# Editing a nanobody against an ATP synthase subunit

The starting design was a 126-residue nanobody that the modelling could not place on its target with any confidence. That target was the ATP synthase F1 complex delta/epsilon subunit N-terminal domain-containing protein from Candidatus Babeliales, possibly just one domain of it. All structures and outcomes here were computed, and no affinity was measured.

Target: MKLSVISPQSIQQYAIVWVEINTPVGNLVIQENHAPMIVEIEPNSEILLMQENGKQMSILVVQGFIHVTHQEIKLLITKEA

Starting nanobody: QVQLQESGGGLVQAGGSLRLSCAASGNISDFRSMGWYRQAPGKERELVASIYRYGSTYYADSVKGRFTISRDNAKNTVYLQMNSLKPEDTAVYYCAALRRPSRGRLGIRPVDYDYWGQGTQVTVSS

Numbering runs sequentially along each chain, without an antibody scheme. Edits always refer to the binder, and each variant was built from, and compared with, the best design so far.

## 1. Tyr58→His and Arg109→Val

Where Tyr58→His in CDR2 and Arg109→Val in CDR3 were made, predicted affinity slipped. The pair shrank an aromatic ring and removed a positive charge, but neither design had a reliable placement, so contacts could not explain the loss.

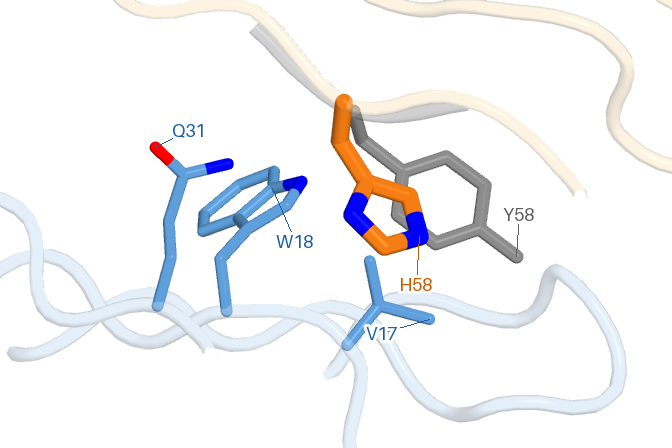
Tyr58→His near target Val17, Trp18 and Gln31, with the old binder overlaid on the new pose (old side chain gray, new orange, target residues blue). Throughout, dashed lines are the polar contacts of just the one model drawn; the text follows the consensus of the predictions, so the two can differ.

## 2. Ser50→Leu and Tyr113→Phe

Ser50→Leu in CDR2 with Tyr113→Phe in CDR3 appeared detrimental to predicted binding. Each edit gave up a hydroxyl for a more hydrophobic side chain, and the binder's position remained uncertain.

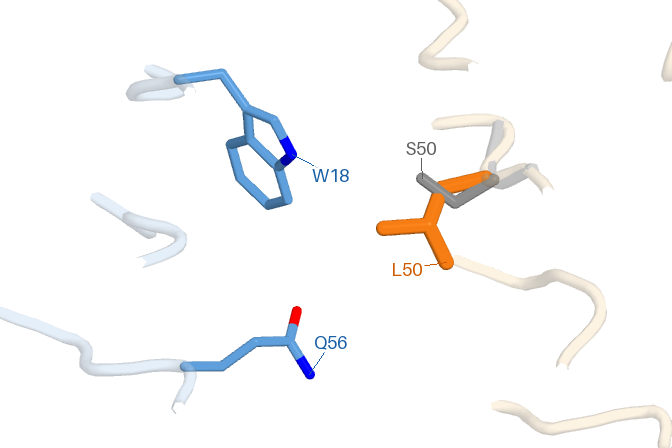
Ser50→Leu near target Trp18 and Gln56, with the old binder overlaid on the new pose.

## 3. Arg105→Lys and Pro110→Val

Arg105→Lys and Pro110→Val, both in CDR3, made predicted binding essentially no different. Keeping the charge while removing proline's backbone constraint yielded no dependable pose, and the starting design stayed in place.

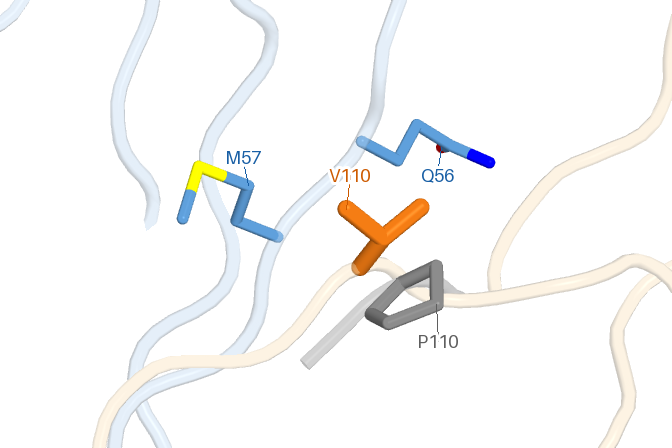
Pro110→Val near target Gln56 and Met57.

## 4. Tyr52→Phe and Arg109→Val

Owing to Tyr52→Phe in CDR2 together with Arg109→Val in CDR3, the modelled complex strengthened greatly. A defined pose emerged, with Phe52 against target Trp18, Glu20 and Val29, and Val109 making a backbone-to-backbone hydrogen bond with target Ser58.

A plain aromatic ring plausibly suited that partly hydrophobic patch, while valine favors the extended backbone needed to pair with a strand. Neither edit could take sole credit, and Val109 had not sufficed alongside His58 in variant 1. Both were carried forward.

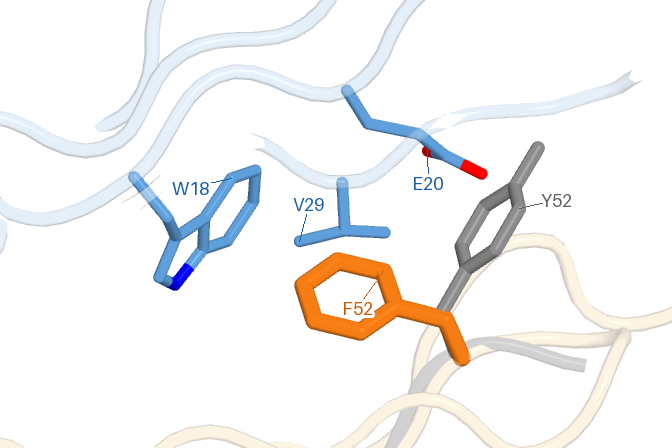
Tyr52→Phe near target Trp18, Glu20 and Val29, with the old binder overlaid on the new pose.

## 5. Val109→Leu

Where Val109→Leu was made in CDR3, predicted affinity fell sharply. The backbone bond to target Ser58 survived, so the contacts did not explain the drop. Leucine is longer and branches farther from the backbone, which may have suited this strand pairing less well. Val109 stayed.

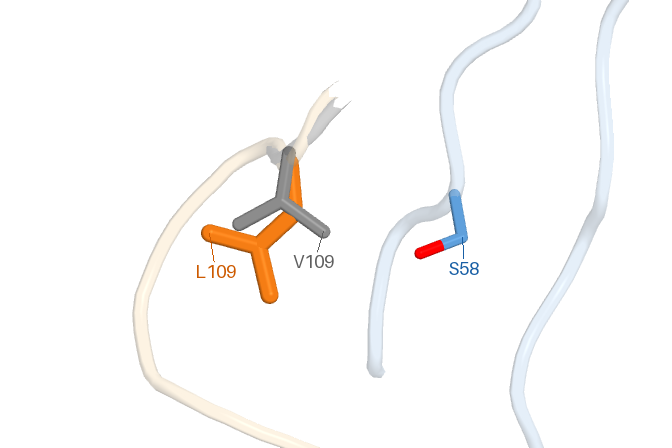
Val109→Leu beside target Ser58.

## 6. Arg32→Glu

Arg32→Glu in CDR1 appeared beneficial to predicted binding. Arginine had formed a salt bridge with target Glu20, hydrogen-bonded to the backbone of target Glu20 and Glu46, and rested on target Leu48. Glutamate kept only packing against target Glu20, bringing two negative charges close together.

Those contacts would suggest a loss, and they left the gain unexplained. Glu32 joined the best design so far.

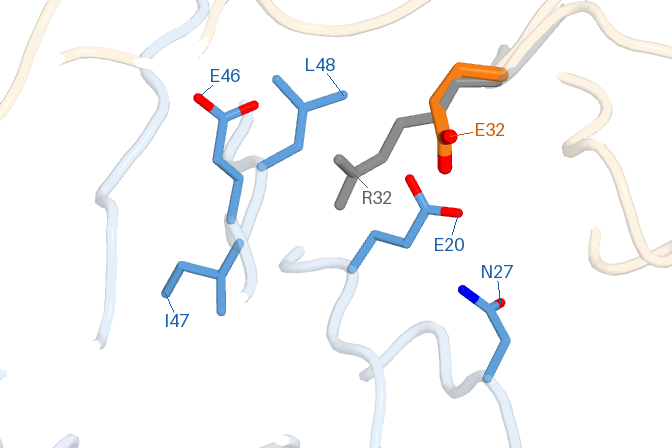
Arg32→Glu among target Glu20, Asn27, Glu46 and Leu48.

## 7. Phe52→Asn

Phe52→Asn in CDR2 made predicted binding weaker. The small amide still touched target Trp18 but no longer reached target Glu20 or Val29. Binder Ser56, Thr57 and Tyr58 also lost contacts, despite new packing elsewhere. The ring had probably helped seat the whole loop, and it was retained.

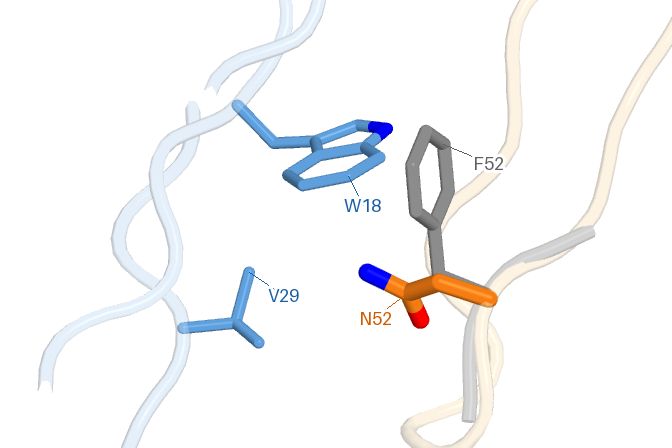
Phe52→Asn near target Trp18 and Val29, with the old binder overlaid on the new pose.

## 8. Glu32→Gln and Leu106→Tyr

Owing to Glu32→Gln in CDR1 and Leu106→Tyr in CDR3, the modelled complex weakened greatly. Gln32 replaced the like-charge encounter with a hydrogen bond to target Glu20, and Tyr106 lay against target Ala81 as leucine had. Nothing in these contacts accounted for the loss, and neither edit was kept.

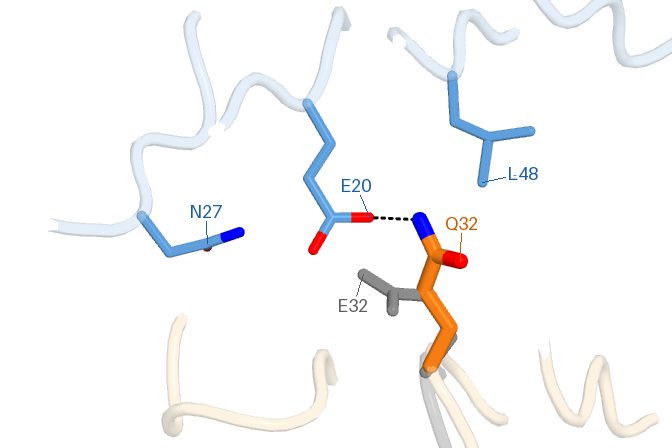
Glu32→Gln near target Glu20, Asn27 and Leu48.

## 9. Gly104→Pro and Leu106→Ser

Where Gly104→Pro and Leu106→Ser were made in CDR3, predicted affinity climbed. Gly104 had made a backbone hydrogen bond to target Glu46, whereas proline only grazed target Asn44, Glu46 and Leu60. Ser106 gave up leucine's packing on target Ala81 and brushed target Leu60.

Between them, binder Arg105 gained a backbone hydrogen bond and a salt bridge to target Glu46. The pair may have reshaped the loop to present that arginine, and both were carried forward.

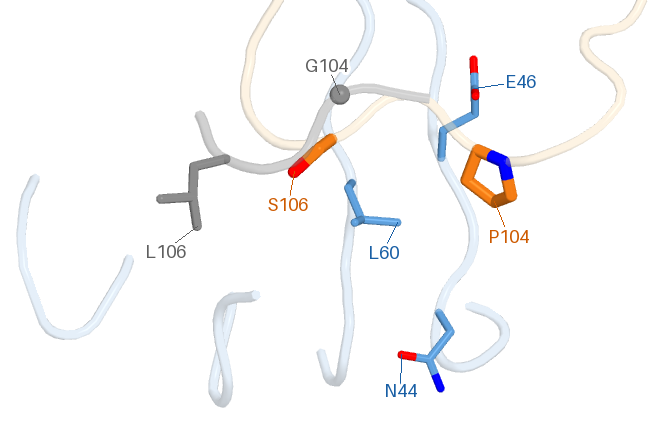
Gly104→Pro and Leu106→Ser near target Asn44, Glu46 and Leu60, with the old binder overlaid on the new pose.

## 10. Glu32→Arg and Tyr54→Asn

Glu32→Arg in CDR1 with Tyr54→Asn in CDR2 appeared highly detrimental to predicted binding. Arg32 regained its salt bridge to target Glu20 and its bond to the backbone of target Glu46. Asn54 added hydrogen bonds to target Asn27, where tyrosine had simply packed.

However, binder Arg105 lost its salt bridge to target Glu46. The two arginines may have competed near that residue, though the Tyr54 edit could also have contributed. The pair was dropped.

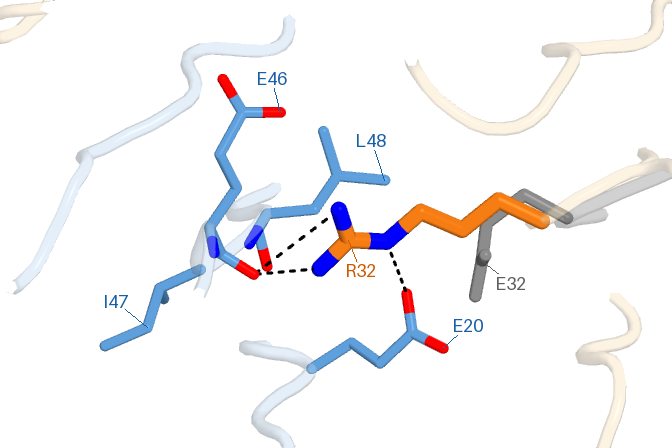
Glu32→Arg near target Glu20, Glu46 and Leu48.

## 11. Tyr58→Asp and Ser106→Asn

Tyr58→Asp in CDR2 and Ser106→Asn in CDR3 made predicted binding much weaker, and the pose became unreliable. Tyr58 had covered target Val17, Trp18 and Gln31, while Ser106 had only skimmed target Leu60. Trading a broad ring for a short charged group seemed the likelier cause, though it was not isolated.

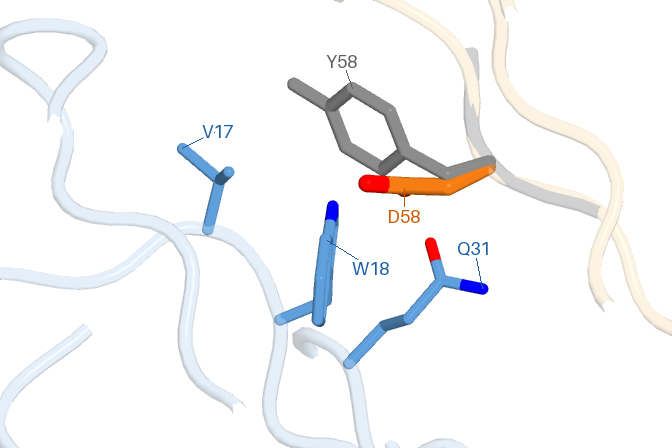
Tyr58→Asp near target Val17, Trp18 and Gln31, with the variant overlaid on the earlier design's pose.

## 12. Ser50→Phe

After Ser50→Phe in CDR2, the modelled complex held about as well as before. Serine had just reached target Trp18, and phenylalanine found no consistent partner. Binder Tyr37 gained a bond to the backbone of target Gly54, while binder Tyr113 left target Gln56. The extra bulk brought no clear benefit, so Ser50 stayed.

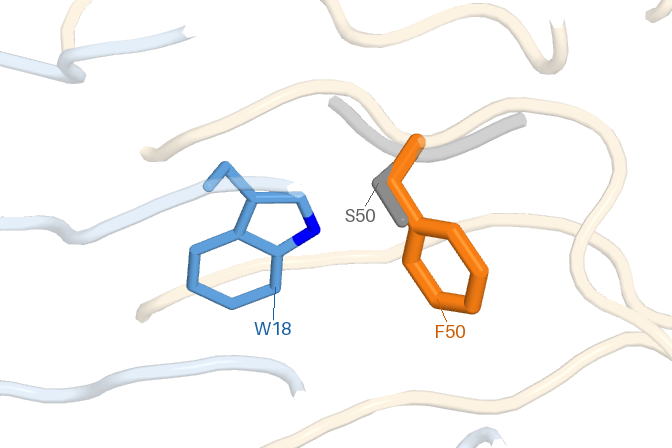
Ser50→Phe near target Trp18.

## 13. Phe52→Val and Tyr58→Asn

Where Phe52→Val and Tyr58→Asn were made in CDR2, predicted affinity fell steeply. The binder could no longer be placed with confidence. Both rings had lain against target Trp18 and its neighbors, and the smaller replacements probably could not cover that surface. The rings were retained.

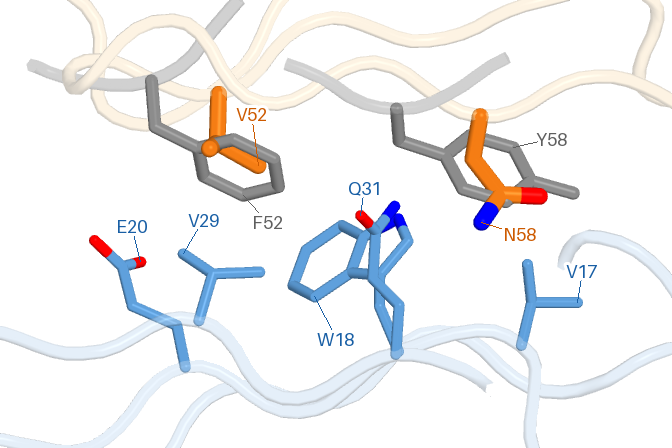
Phe52→Val and Tyr58→Asn near target Val17, Trp18, Glu20, Val29 and Gln31.

## 14. Ser56→Trp and Val111→Ser

Ser56→Trp in CDR2 with Val111→Ser in CDR3 appeared very detrimental to predicted binding, leaving no trustworthy pose. Ser56 had sat against target Val29, where tryptophan may have been too large. Val111 had paired its backbone with target Gln56 and packed along target Gln56, Met57 and Ser58, which serine would do less well. Either edit could have been responsible.

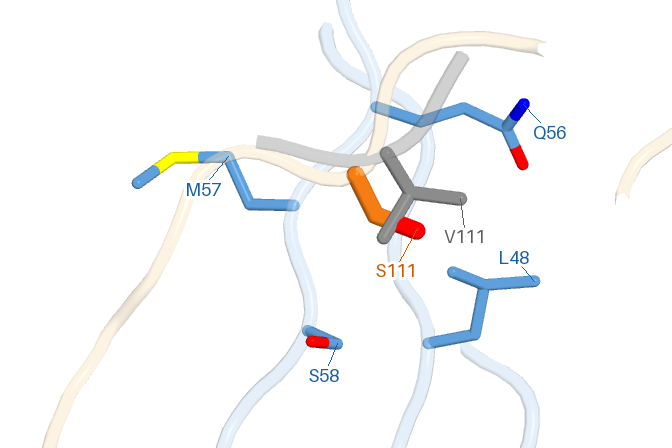
Val111→Ser near target Leu48, Gln56, Met57 and Ser58.

## 15. Pro104→Glu

Pro104→Glu in CDR3 made predicted binding weaker. Glutamate lost proline's light contacts, and two backbone hydrogen bonds disappeared: binder Arg105 to target Glu46, and binder Gly107 to target Leu60. New packing by binder Ile108 did not compensate. Proline had probably helped shape the loop, and a negative charge near target Glu46 may also have been unwelcome.

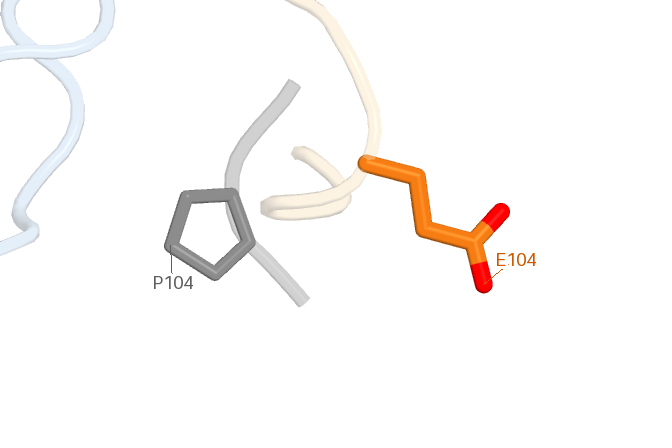
Pro104→Glu, with the old binder overlaid on the new pose and no target residue close enough to draw.

## 16. Tyr54→Gln and Arg105→Trp

Owing to Tyr54→Gln in CDR2 and Arg105→Trp in CDR3, the modelled complex weakened. Gln54 stayed against target Asn27 and added a hydrogen bond. Trp105 lost both of arginine's links to target Glu46 and only brushed target Leu60. The missing charge pair was a plausible cause, though the edits were not separated. Neither was kept.

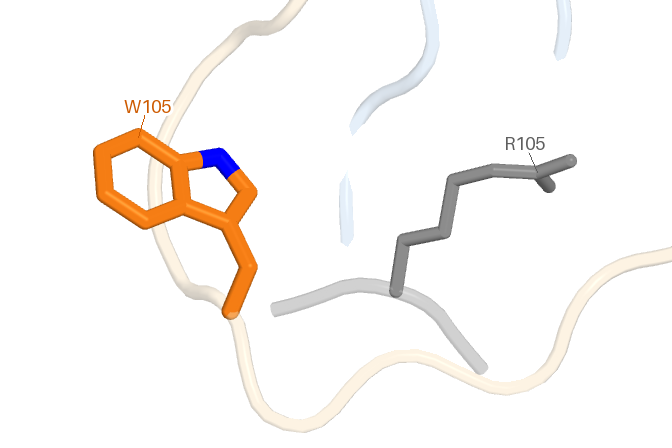
Arg105→Trp, with the old binder overlaid on the new pose and no target residue close enough to draw.

## 17. Glu32→Lys and Phe52→Leu

Where Glu32→Lys in CDR1 and Phe52→Leu in CDR2 were made, predicted affinity dropped heavily. Lys32 formed a salt bridge with target Glu20, while Leu52 kept target Trp18 and Val29 but lost Glu20. In CDR3, binder Arg105 parted from target Glu46, and binder Gly107 lost its bond to target Leu60. As in variant 10, a positive residue at binder position 32 coincided with loss of the Arg105 salt bridge.

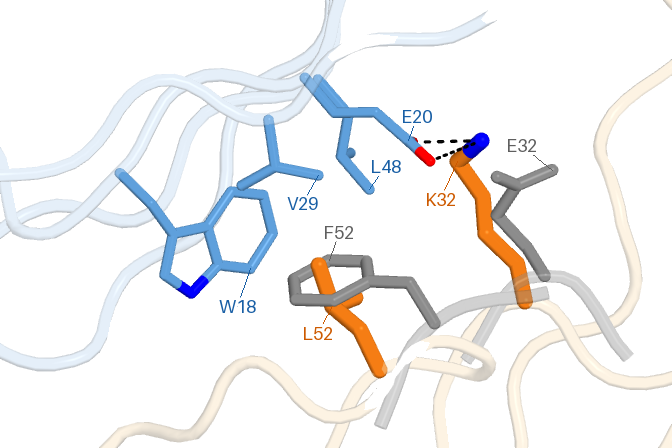
Glu32→Lys and Phe52→Leu near target Trp18, Glu20, Val29 and Leu48.

## 18. Tyr54→Arg and Val109→Thr

Tyr54→Arg in CDR2 with Val109→Thr in CDR3 appeared strongly detrimental to predicted binding. Arg54 still lay on target Asn27 and Thr109 still paired with target Ser58, so the contacts gave no explanation. Threonine resembles valine in shape, so its polarity may have mattered, but so may the new charge on Arg54.

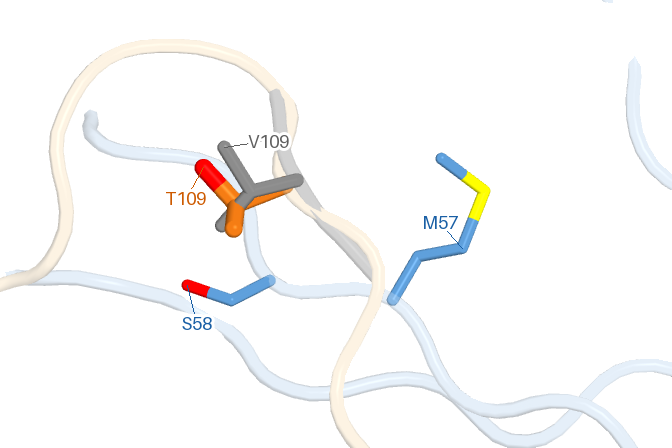
Val109→Thr beside target Met57 and Ser58.

## 19. Val109→Lys

Val109→Lys in CDR3 made predicted binding weaker. The backbone bond to target Ser58 again persisted, leaving the loss unexplained by contacts. Taken with leucine and threonine, this suggested a preference for a compact, nonpolar side chain branched next to the backbone. Val109 stayed.

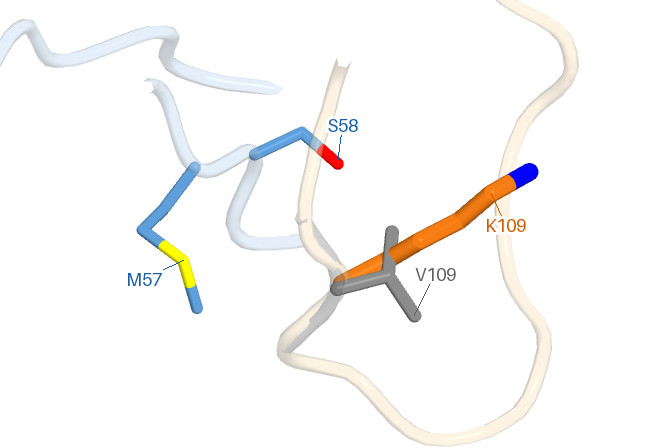
Val109→Lys beside target Met57 and Ser58.

## The final design and what this target wants

The best design overall was variant 9, carrying Arg32→Glu, Tyr52→Phe, Gly104→Pro, Leu106→Ser and Arg109→Val. It had a confidently modelled interface and was predicted to bind far better than the start.

Final nanobody: QVQLQESGGGLVQAGGSLRLSCAASGNISDFESMGWYRQAPGKERELVASIFRYGSTYYADSVKGRFTISRDNAKNTVYLQMNSLKPEDTAVYYCAALRRPSRPRSGIVPVDYDYWGQGTQVTVSS

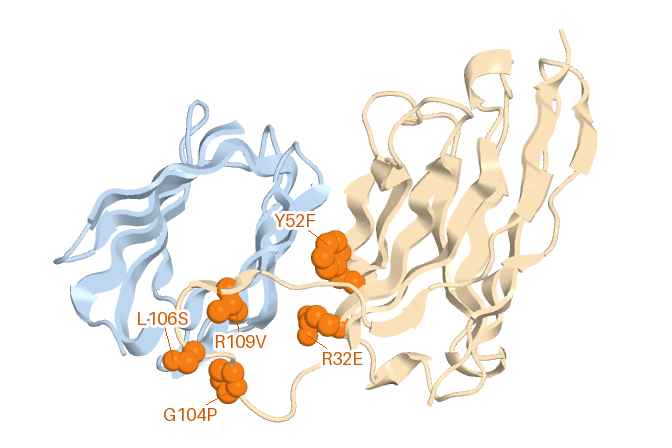
The final complex, with the target pale blue, the binder pale orange and side chains that differ from the start as orange spheres.

The predictions favored two main areas of contact, both largely on the target's strands. In CDR2, they favored aromatic rings, Phe52 and Tyr58, around target Trp18, with small Ser56 against target Val29 and the Thr57 backbone bonded to target Gln31. Binder Tyr54 lay on target Asn27, and every replacement there lost ground, though always alongside another edit.

In CDR3, they favored backbone pairing of Gly107, Val109 and Val111 with target Leu60, Ser58 and Gln56, with valine the best side chain tried at 109. Binder Ile108, Tyr113 and framework Leu47 added packing on target Ile59, Gln56 and Met50, respectively. Positively charged Arg105, flanked by Pro104 and Ser106, engaged target Glu46. At binder position 32, glutamate was favored despite the nearby target Glu20, for reasons that remained unclear.

The predictions argued against shrinking the CDR2 rings, replacing Val109 or Pro104, and putting a positive charge at binder position 32. They also warned against judging an edit by its new hydrogen bonds or salt bridges alone, since several variants gained one and still had weaker predicted binding.